The starting design is a nanobody that sits against a mostly helical face of its target, a response regulator receiver domain-containing protein from Mucilaginibacter.

Target sequence: MKKILLVDDNLDIVQIVEEVLAYEGFEVKAEMSGYGLIAIAEEYLPDLVILDYRLGDGNGGELCQQMKTCTALKHIPVIIFSAYIQPGSDLSDFGCDEVILKPFDLEVLAETVKRLLYRNAVKL

Starting nanobody: QVQLVESGGGLAKPGGSLRLSCVATGTIPKRYFRGWYRQAPGKDRELVAEIGSAGLIYYADSVKGRFTISRDDAKNAVYLQMSDLKSEDTAVYYCNILAFVVRGGPPEVYGYWGQGTRVTVSS

Backbone model:
Amino acid sequence: MKKILLVDDNLDIVQIVEEVLAYEGFEVKAEMSGYGLIAIAEEYLPDLVILDYRLGDGNGGELCQQMKTCTALKHIPVIIFSAYIQPGSDLSDFGCDEVILKPFDLEVLAETVKRLLYRNAVKL
Amino acid sequence: QVQLVESGGGLAKPGGSLRLSCVATGTIPKRYFRGWYRQAPGKDRELVAEIGSAGLIYYADSVKGRFTISRDDAKNAVYLQMSDLKSEDTAVYYCNILAFVVRGGPPEVYGYWGQGTRVTVSS
């Protein structure tokens, strides 16, 4: 079963995203804080991580960058939730695999997760 | 079972256009990606474009702005409109479905392929 680590300090977002992804057959571990995320990810070994860009105790983009520099975690796809993209903002510096703008469509979120998890499953 | 039939390949001049079609028969699971791969002589098969059941679209960098993927659910068909064709677009094009079925556990993943349609772009 594919494992997803979700970090978002909005309880309503956490609850609905957990429900949708569990319905699609994924295991979900949710964290309300980015504190200690690298250690949590190293123990859990998720197949995909979803990070809110704005966290009460940090910045999801910086957490993504930390993951991508960690040998054990750098291969794990990262989706960043963001409220908007400002002119001059460069989210590509974080090395994330996708950005999903809020508000988002739950079916599109599930499809994005599946694309990232199964992008290499198609064989000749 | 699902069967895919491609059509619309052929010979084109550089700068020209072709429209590929892929009609599916049988029942497709409601969660899927449908799209187009291509394989040039001596190269690996590569993803060109795909569209998901919820509408998520992907294009390879090499075709962005030139190719458009679309679907017609009533005809159970997916199309690839190819414009501003280049010699590098010469390949056999295959349509594909990657389908997901959930039965209370991990998703079951199924892949279906057409037989391919040849596109040749030459001056």
């Amino acid at each position: 079963m594919k494992k997803i680590l979700l970090v978002d300090d909005n309880l309503d977002i956490v609850q609905i995203v957990e429900e949708v992804l569990a319905y699609e057959g994924f295991e979900v571990k949710a964290e309300m804080s980015g504190y200690g995320l690298i250690a949590i990810a190293e123990e859990y070994l998720p197949d995909l991580v979803i990070l809110d860009y704005r966290l009460g105790d940090g910045n999801g983009g910086e957490l993504c960058q930390q993951m991508k520099t960690c040998t054990a975690l750098k291969h794990i796809p990262v989706i960043i939730f963001s409220a908007y993209i400002q002119p001059g903002s460069d989210l590509s510096d974080f090395g994330c695999d996708e950005v999903i703008l809020k508000p988002f469509d739950l079916e599109v979120l599930a499809e994005t997760v599946k694309r990232l998890l199964y992008r290499n499953a198609v064989k000749l | 079972q699902v069967q895919l039939v491609e059509s619309g390949g052929g010979l084109a001049k550089p700068g020209g256009s072709l429209r590929l079609s892929c009609v599916a028969t049988g029942t497709i699971p409601k969660r899927y990606f449908r799209g187009w791969y291509r394989q040039a002589p001596g190269k690996d098969r590569e993803l060109v474009a795909e569209i998901g059941s919820a509408g998520l679209i992907y294009y390879a960098d090499s075709v962005k702005g030139r190719f458009t993927i679309s679907r017609d659910d009533a005809k159970n068909a997916v199309y690839l409109q190819m414009s501003d064709l280049k010699s590098e677009d010469t390949a056999v094009y295959y349509c594909n479905i990657l389908a997901f079925v959930v039965r209370g556990g991990p998703p079951e993943v199924y892949g279906y392929w057409g037989q391919g349609t040849r596109v040749t772009v030459s001056s």

Numbering runs sequentially along each chain, without an antibody scheme. The binder's CDR2 loop gathers around target Glu111 and Arg115, with CDR1 alongside. CDR3 stretches across target Met1, Glu24 to Phe26 and Tyr118, while the framework meets target Val122.

None of these nanobodies has been made or tested; every structure and binding effect is a prediction. Each variant is compared with the parent sequence, the best design so far, and its changes carry forward only if it improves on that parent.

## Positions 33 and 34

Binder Phe33 rests against target Glu111, Lys114 and Arg115, while its CDR1 neighbor Arg34 has no lasting contact. So if I introduce Phe33→Leu + Arg34→Met, does binding go down?

Yes, predicted binding drops sharply, and no reliable pose emerges. Losing the ring may cost packing, but this pair cannot separate the two changes.

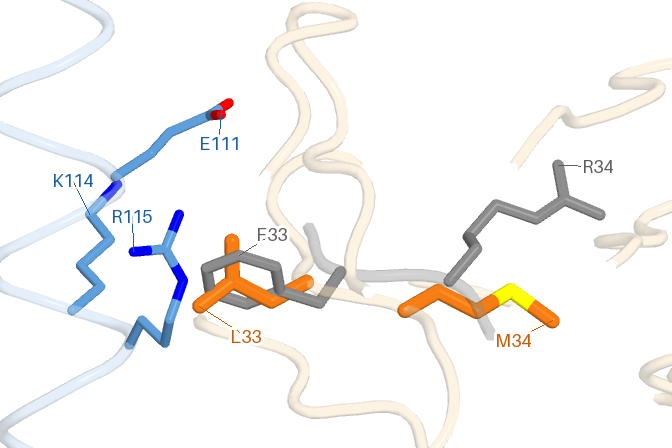
Phe33→Leu + Arg34→Met near target Glu111, Lys114 and Arg115, with old side chains gray, new ones orange and target residues blue. The close-ups each come from a single predicted structure, whose polar contacts are dashed; the text follows the consensus of the predictions, so the two can differ.

## Positions 50 and 105

Binder Glu50 forms a salt bridge with target Arg115, and Gly105 in CDR3 grazes target Met1 and Gly25. True or false: Glu50→Leu + Gly105→Tyr makes a weaker binder?

True, it is predicted to be much weaker, with no dependable placement. Leucine cannot pair with a positive charge, and tyrosine may crowd the loop; either could be responsible.

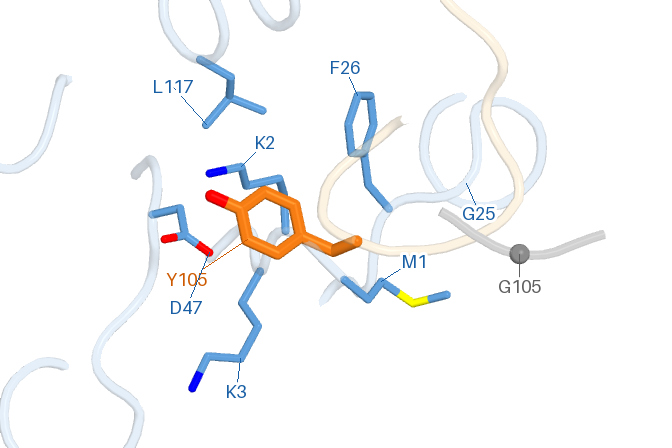
Gly105→Tyr, laid onto the parent's pose, near target Met1, Gly25 and Phe26.

## Position 33

Return to the binder's ring lying against target Glu111, Lys114 and Arg115. Might Phe33→Leu alone be expected to bind more poorly?

Yes, poorer binding is expected, and the pose is uncertain. With the change isolated, we can infer that a broad, flat ring covers the carbon stems of these charged side chains better than leucine does.

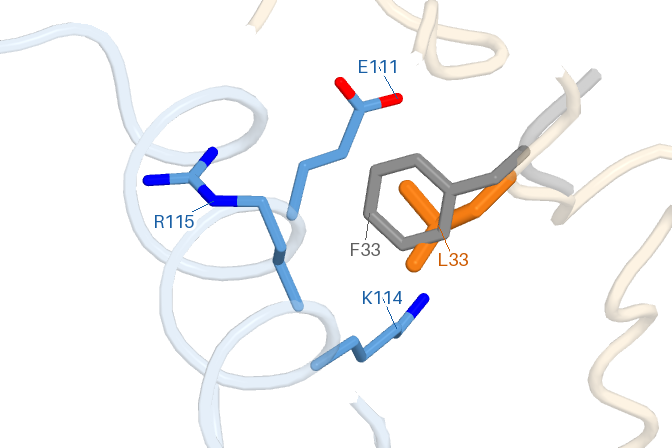
Phe33→Leu beside target Glu111, Lys114 and Arg115.

## Positions 53 and 100

Binder Ser53 hydrogen-bonds to target Glu111, and Phe100 in CDR3 lies against target Lys114 and Tyr118. Would Ser53→His + Phe100→Leu be a gain or a loss for binding?

A large predicted loss, without a convincing complex. Histidine may not fit serine's bonding geometry, and leucine offers less surface than phenylalanine, but their shares are unknown.

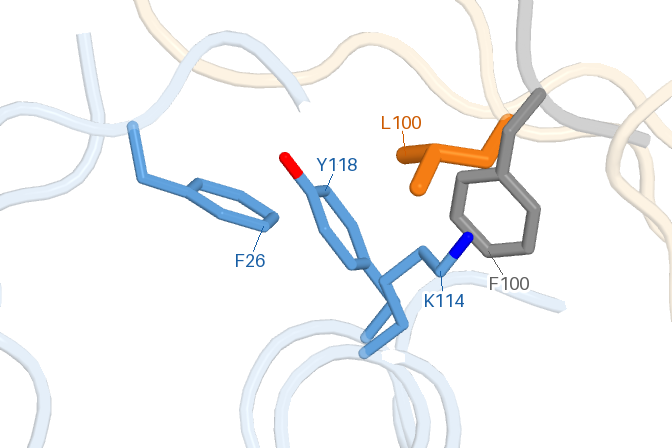
Phe100→Leu, overlaid on the parent's pose, with target Phe26, Lys114 and Tyr118.

## Positions 57 and 107

Ile57 in CDR2 only brushes target Arg115, whereas Pro107 in CDR3 nestles against target Gly25 and Phe26. If I introduce Ile57→Val + Pro107→Phe, does binding go down?

Yes, computed binding falls steeply, leaving the placement unresolved. Replacing proline could loosen the loop, though the shorter side chain at 57 may matter too.

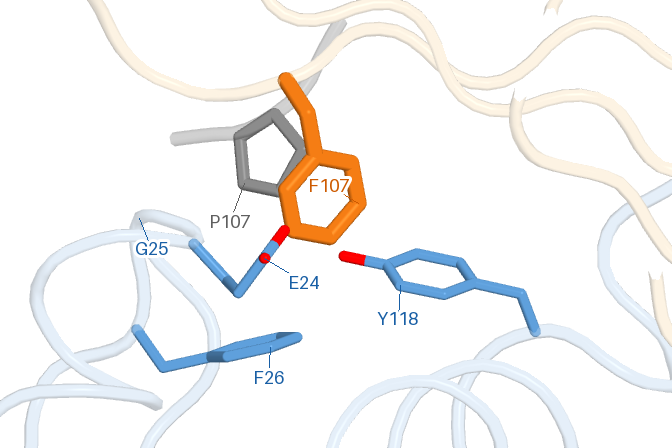
Pro107→Phe near target Glu24, Gly25, Phe26 and Tyr118.

## Position 52

Gly52 in CDR2 makes glancing contact with target Glu111. True or false: Gly52→Val weakens binding?

True, and the predicted loss is large. No trustworthy pose remains. Glycine probably lets this loop approach Glu111 closely, whereas branched valine needs more room and tolerates fewer backbone shapes.

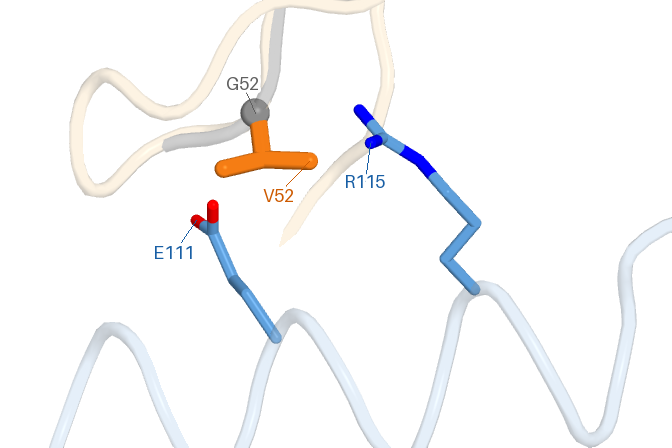
Gly52→Val, placed on the parent's pose, beside target Glu111 and Arg115.

## Position 57

Binder Ile57 lies just within reach of target Arg115. Might the Ile57→Leu variant, which merely moves a side-chain branch, be expected to bind more poorly?

No; it is predicted to bind better, and it becomes the parent sequence. Leu57 still only skims Arg115, so that contact does not explain the gain.

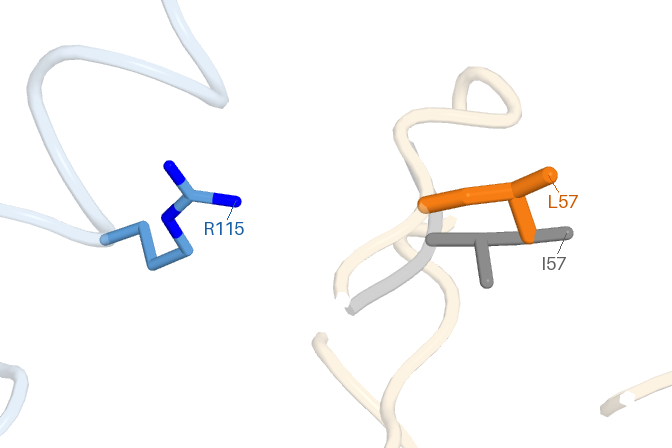
Ile57→Leu next to target Arg115.

## Position 30

Lys30 in CDR1 has no persistent contact with the target. Would Lys30→Arg be a gain or a loss?

A loss, and a large one in the prediction, with no settled pose. The charge is preserved, and the contacts offer no explanation.

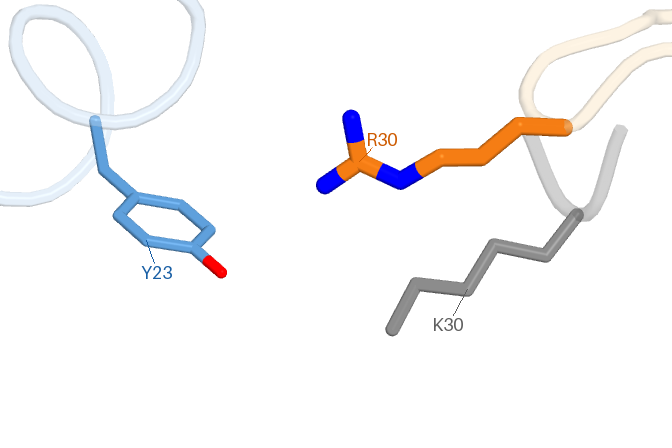
Lys30→Arg, laid onto the parent's pose, with target Tyr23.

## Positions 55 and 58

In the current parent's CDR2, Gly55 grazes target Glu111 and Tyr58 grazes target Arg115. So if I introduce Gly55→Ala + Tyr58→Leu, does binding go down?

Yes, modelled binding drops greatly, and the nanobody cannot be placed reliably. The turn may need glycine's flexibility, although neither change is isolated here.

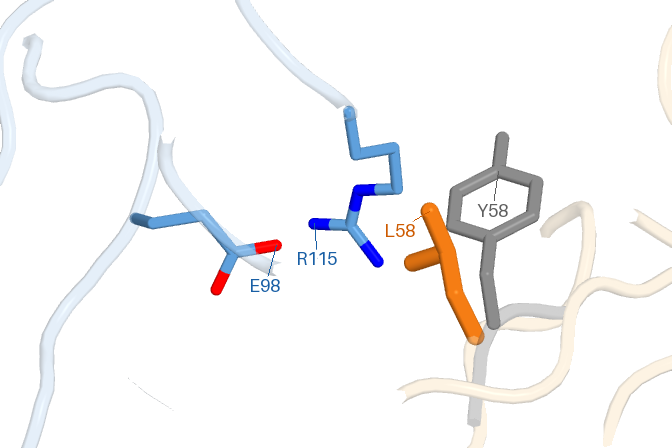
Tyr58→Leu, overlaid on the parent's pose, with target Glu98 and Arg115.

## Positions 50 and 58

Binder Glu50, like Tyr58, touches target Arg115 only lightly in this parent. True or false: Glu50→Pro + Tyr58→Arg makes a weaker binder?

True, far weaker by prediction, and without a clear pose. Proline may disrupt the strand, and removing a negative charge while adding a positive one probably suits Arg115 poorly.

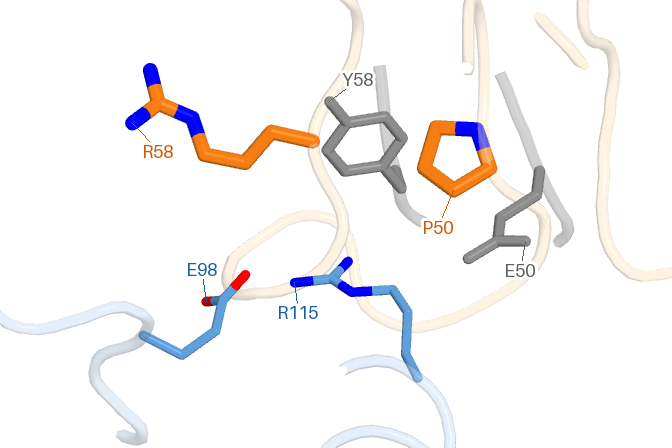
Glu50→Pro + Tyr58→Arg, placed on the parent's pose, with target Glu98 and Arg115.

## Positions 33 and 54

Binder Phe33 still covers target Glu111, Lys114 and Arg115. Ala54 in CDR2 sits against target Glu107 and Glu111, with a backbone hydrogen bond to the latter. Might Phe33→Tyr + Ala54→Pro be expected to bind more poorly?

Yes, much poorer binding is expected, with no credible arrangement. Proline lacks the backbone NH that can donate to glutamate, and tyrosine's hydroxyl may crowd the helix. Either could contribute.

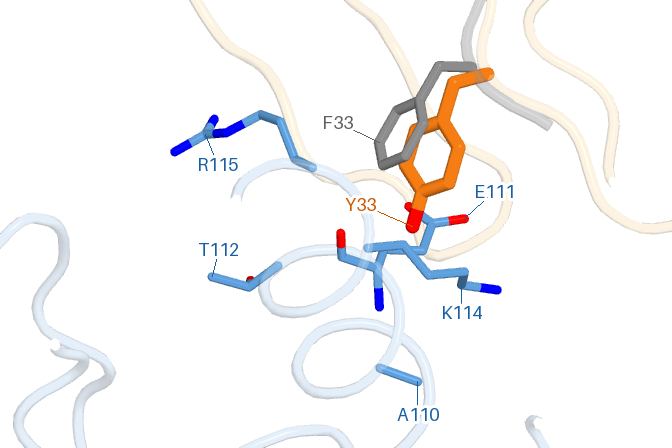
Phe33→Tyr, laid onto the parent's pose, near target Glu111, Lys114 and Arg115.

## Positions 30 and 111

Neither Lys30 nor the binder's own Gly111, in CDR3, keeps contact with the target. Would Lys30→Arg + Gly111→Ser be a gain or a loss?

A predicted gain, and both changes enter the parent sequence. Arg30 still has no regular partner, while Ser111 just reaches target Val122. Since Lys30→Arg alone fares badly in the same background, serine appears to make the difference, perhaps by steadying CDR3. Whether it would help without Arg30 is unknown.

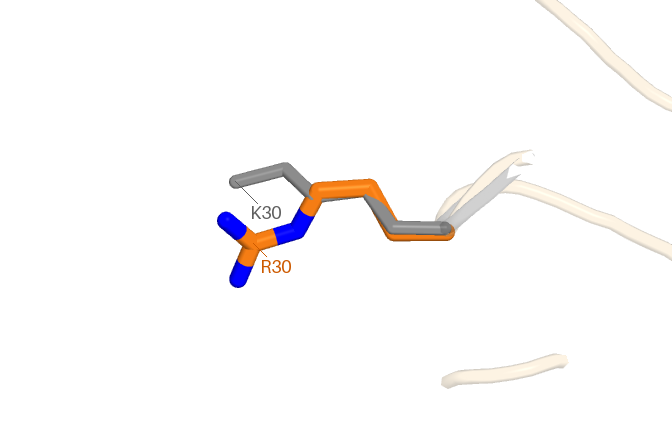
Lys30→Arg, with no target residue near enough to draw.

## Positions 56 and 58

Binder Leu56 leans on target Glu111, Thr112 and Arg115 and makes a backbone hydrogen bond to Glu111. Binder Tyr58 skims Arg115. If I introduce Leu56→Thr + Tyr58→Leu, does binding go down?

No, predicted binding goes up, and both changes are kept. Thr56 sits against target Val108 and Glu111, with side-chain and backbone hydrogen bonds to Glu111 and Arg115. Leu58 settles against Arg115. Elsewhere, binder Ala54 gains contact with Val108, while binder Leu57 loses a backbone hydrogen bond to Arg115.

Threonine plausibly suits this spot because it offers a hydroxyl to the charged groups and a methyl to the nonpolar surface. Leucine's packing may contribute as well, so the credit belongs to the pair.

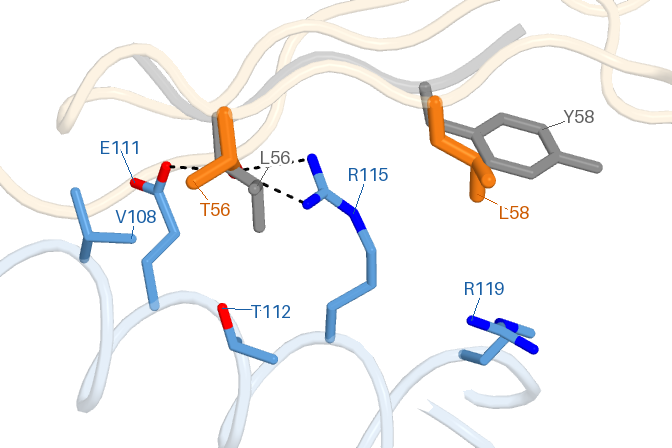
Leu56→Thr + Tyr58→Leu among target Val108, Glu111, Thr112, Arg115 and Arg119.

## Positions 96 and 98

At the base of CDR3, Asn96 brushes target Val122, and Leu98 rests on target Ala121 and Val122. True or false: Asn96→Trp + Leu98→Phe weakens binding?

True, computed binding is far weaker, and no firm pose results. Two bulky rings may be more than this small nonpolar patch can accommodate.

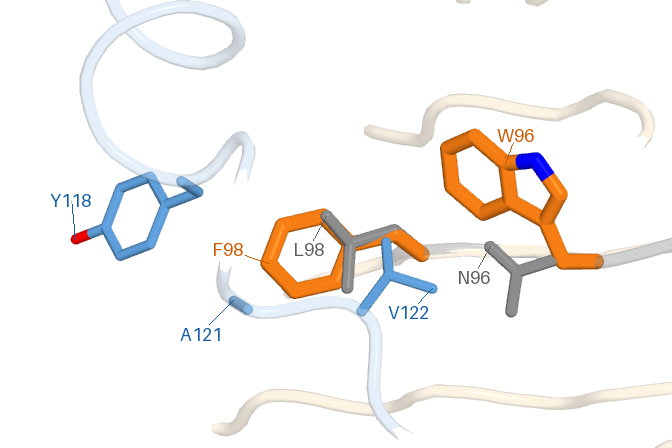
Asn96→Trp + Leu98→Phe, overlaid on the parent's pose, with target Tyr118, Ala121 and Val122.

## Positions 57 and 107 again

Binder Leu57 grazes target Arg115, and binder Pro107 lies against target Gly25 and Phe26. Might Leu57→Ile + Pro107→Leu be expected to bind more poorly?

No; predicted binding is similar, so the parent sequence stays. Ile57 still grazes Arg115, while Leu107 meets target Phe26 and Tyr118. Binder Leu58 gains contact with target Arg119, but binder Pro106 loses target Met1. These trades may cancel, and proline is apparently not essential at 107.

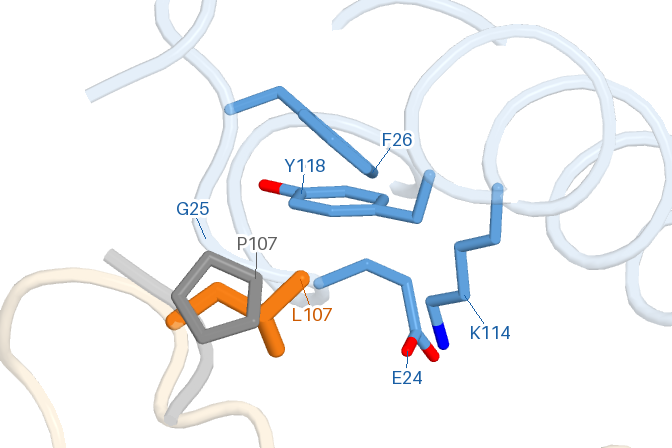
Pro107→Leu near target Gly25, Phe26 and Tyr118.

## Positions 55 and 96

Binder Gly55 lightly touches target Glu111, as binder Asn96 does target Val122. Would Gly55→Leu + Asn96→Glu be a gain or a loss?

A heavy predicted loss, with the pose in doubt. Both variants replacing Gly55 fare badly, consistent with a turn that needs glycine. Each carries another change, however, and here a new charge near Val122 could also hurt.

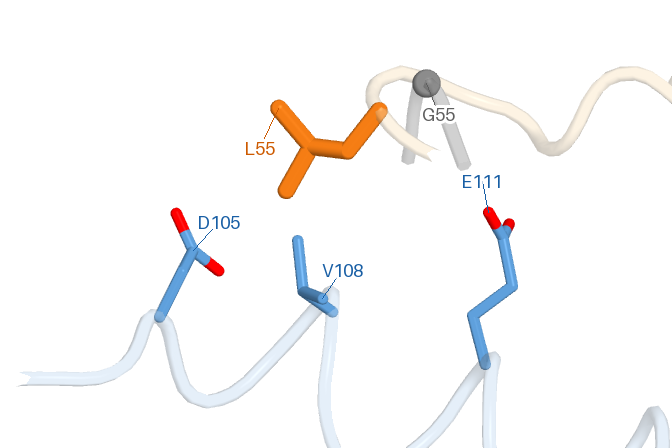
Gly55→Leu, placed on the parent's pose, with target Asp105, Val108 and Glu111.

## Positions 31 and 57

Arg31 in CDR1 lies against target Glu24 and forms a salt bridge with it, but also sits near the like-charged target Lys114. Binder Leu57 brushes target Arg115. So if I introduce Arg31→Lys + Leu57→Ile, does binding go down?

No, it goes up in the prediction, and this becomes the parent sequence. Lys31 only skims target Glu24, Glu107 and Lys114, Ile57 still brushes Arg115, and binder Arg45 loses contact with target Leu124. Less repulsion from Lys114 might outweigh the lost salt bridge, but the contacts do not settle the cause.

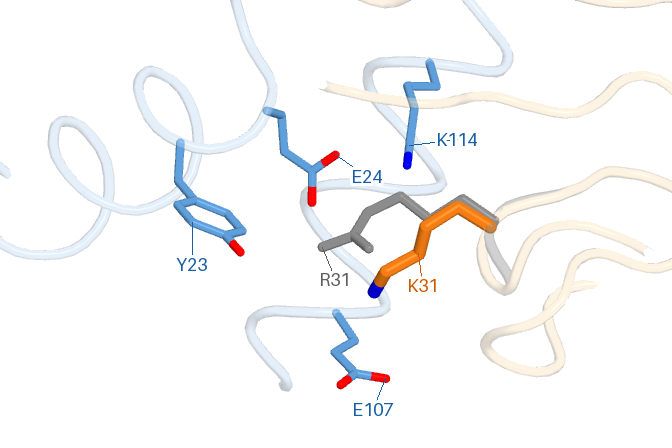
Arg31→Lys among target Tyr23, Glu24, Glu107 and Lys114.

## Positions 57 and 111

Binder Ile57 and Ser111 make faint contact with target Arg115 and Val122, respectively. True or false: Ile57→Val + Ser111→Ala makes a weaker binder?

True, it is predicted to be far weaker, with no secure placement. Such faint contacts hardly explain this; serine's hydroxyl or the larger side chain at 57 may support loop shape.

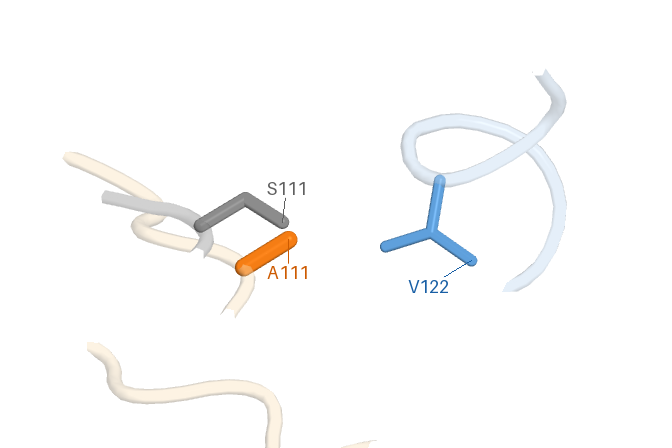
Ser111→Ala beside target Val122.

## The resulting design and what the target favors

The best design overall carries Lys30→Arg + Arg31→Lys + Leu56→Thr + Tyr58→Leu + Gly111→Ser, with position 57 back at isoleucine. It is predicted to bind far better than the start, through a confidently modelled interface.

Final sequence: QVQLVESGGGLAKPGGSLRLSCVATGTIPRKYFRGWYRQAPGKDRELVAEIGSAGTILYADSVKGRFTISRDDAKNAVYLQMSDLKSEDTAVYYCNILAFVVRGGPPEVYSYWGQGTRVTVSS

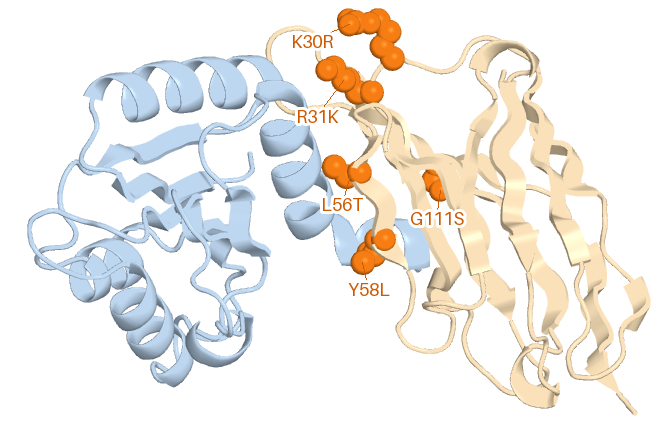
The whole final complex, with the target pale blue, the binder pale orange and side chains that differ from the start as orange spheres.

So what does this target want? The predictions favor a compact, hydrogen-bonding CDR2 around target Glu111 and Arg115. Binder Ser53, Ala54, Gly55 and Thr56 bond to Glu111, while Arg115 receives hydrogen bonds from Thr56, a salt bridge from Glu50 and nonpolar packing from Leu58.

Around that center, they favor phenylalanine over leucine at binder position 33, and the best design retains a nonpolar rim. Binder Phe100 and Val109 cover target Tyr118, binder Tyr37, Leu98 and Trp113 meet target Val122, and proline or leucine at binder position 107 meets target Phe26. Serine at binder position 111 is favored alongside Arg30, despite little contact.

The predictions argue most directly against valine at binder position 52, leucine at 33 and Arg30 without Ser111. Paired changes suggest, less firmly, avoiding proline at 50 or 54, replacement of Gly55, valine at 57, large rings at 96 and 98, and added positive charge beside target Arg115.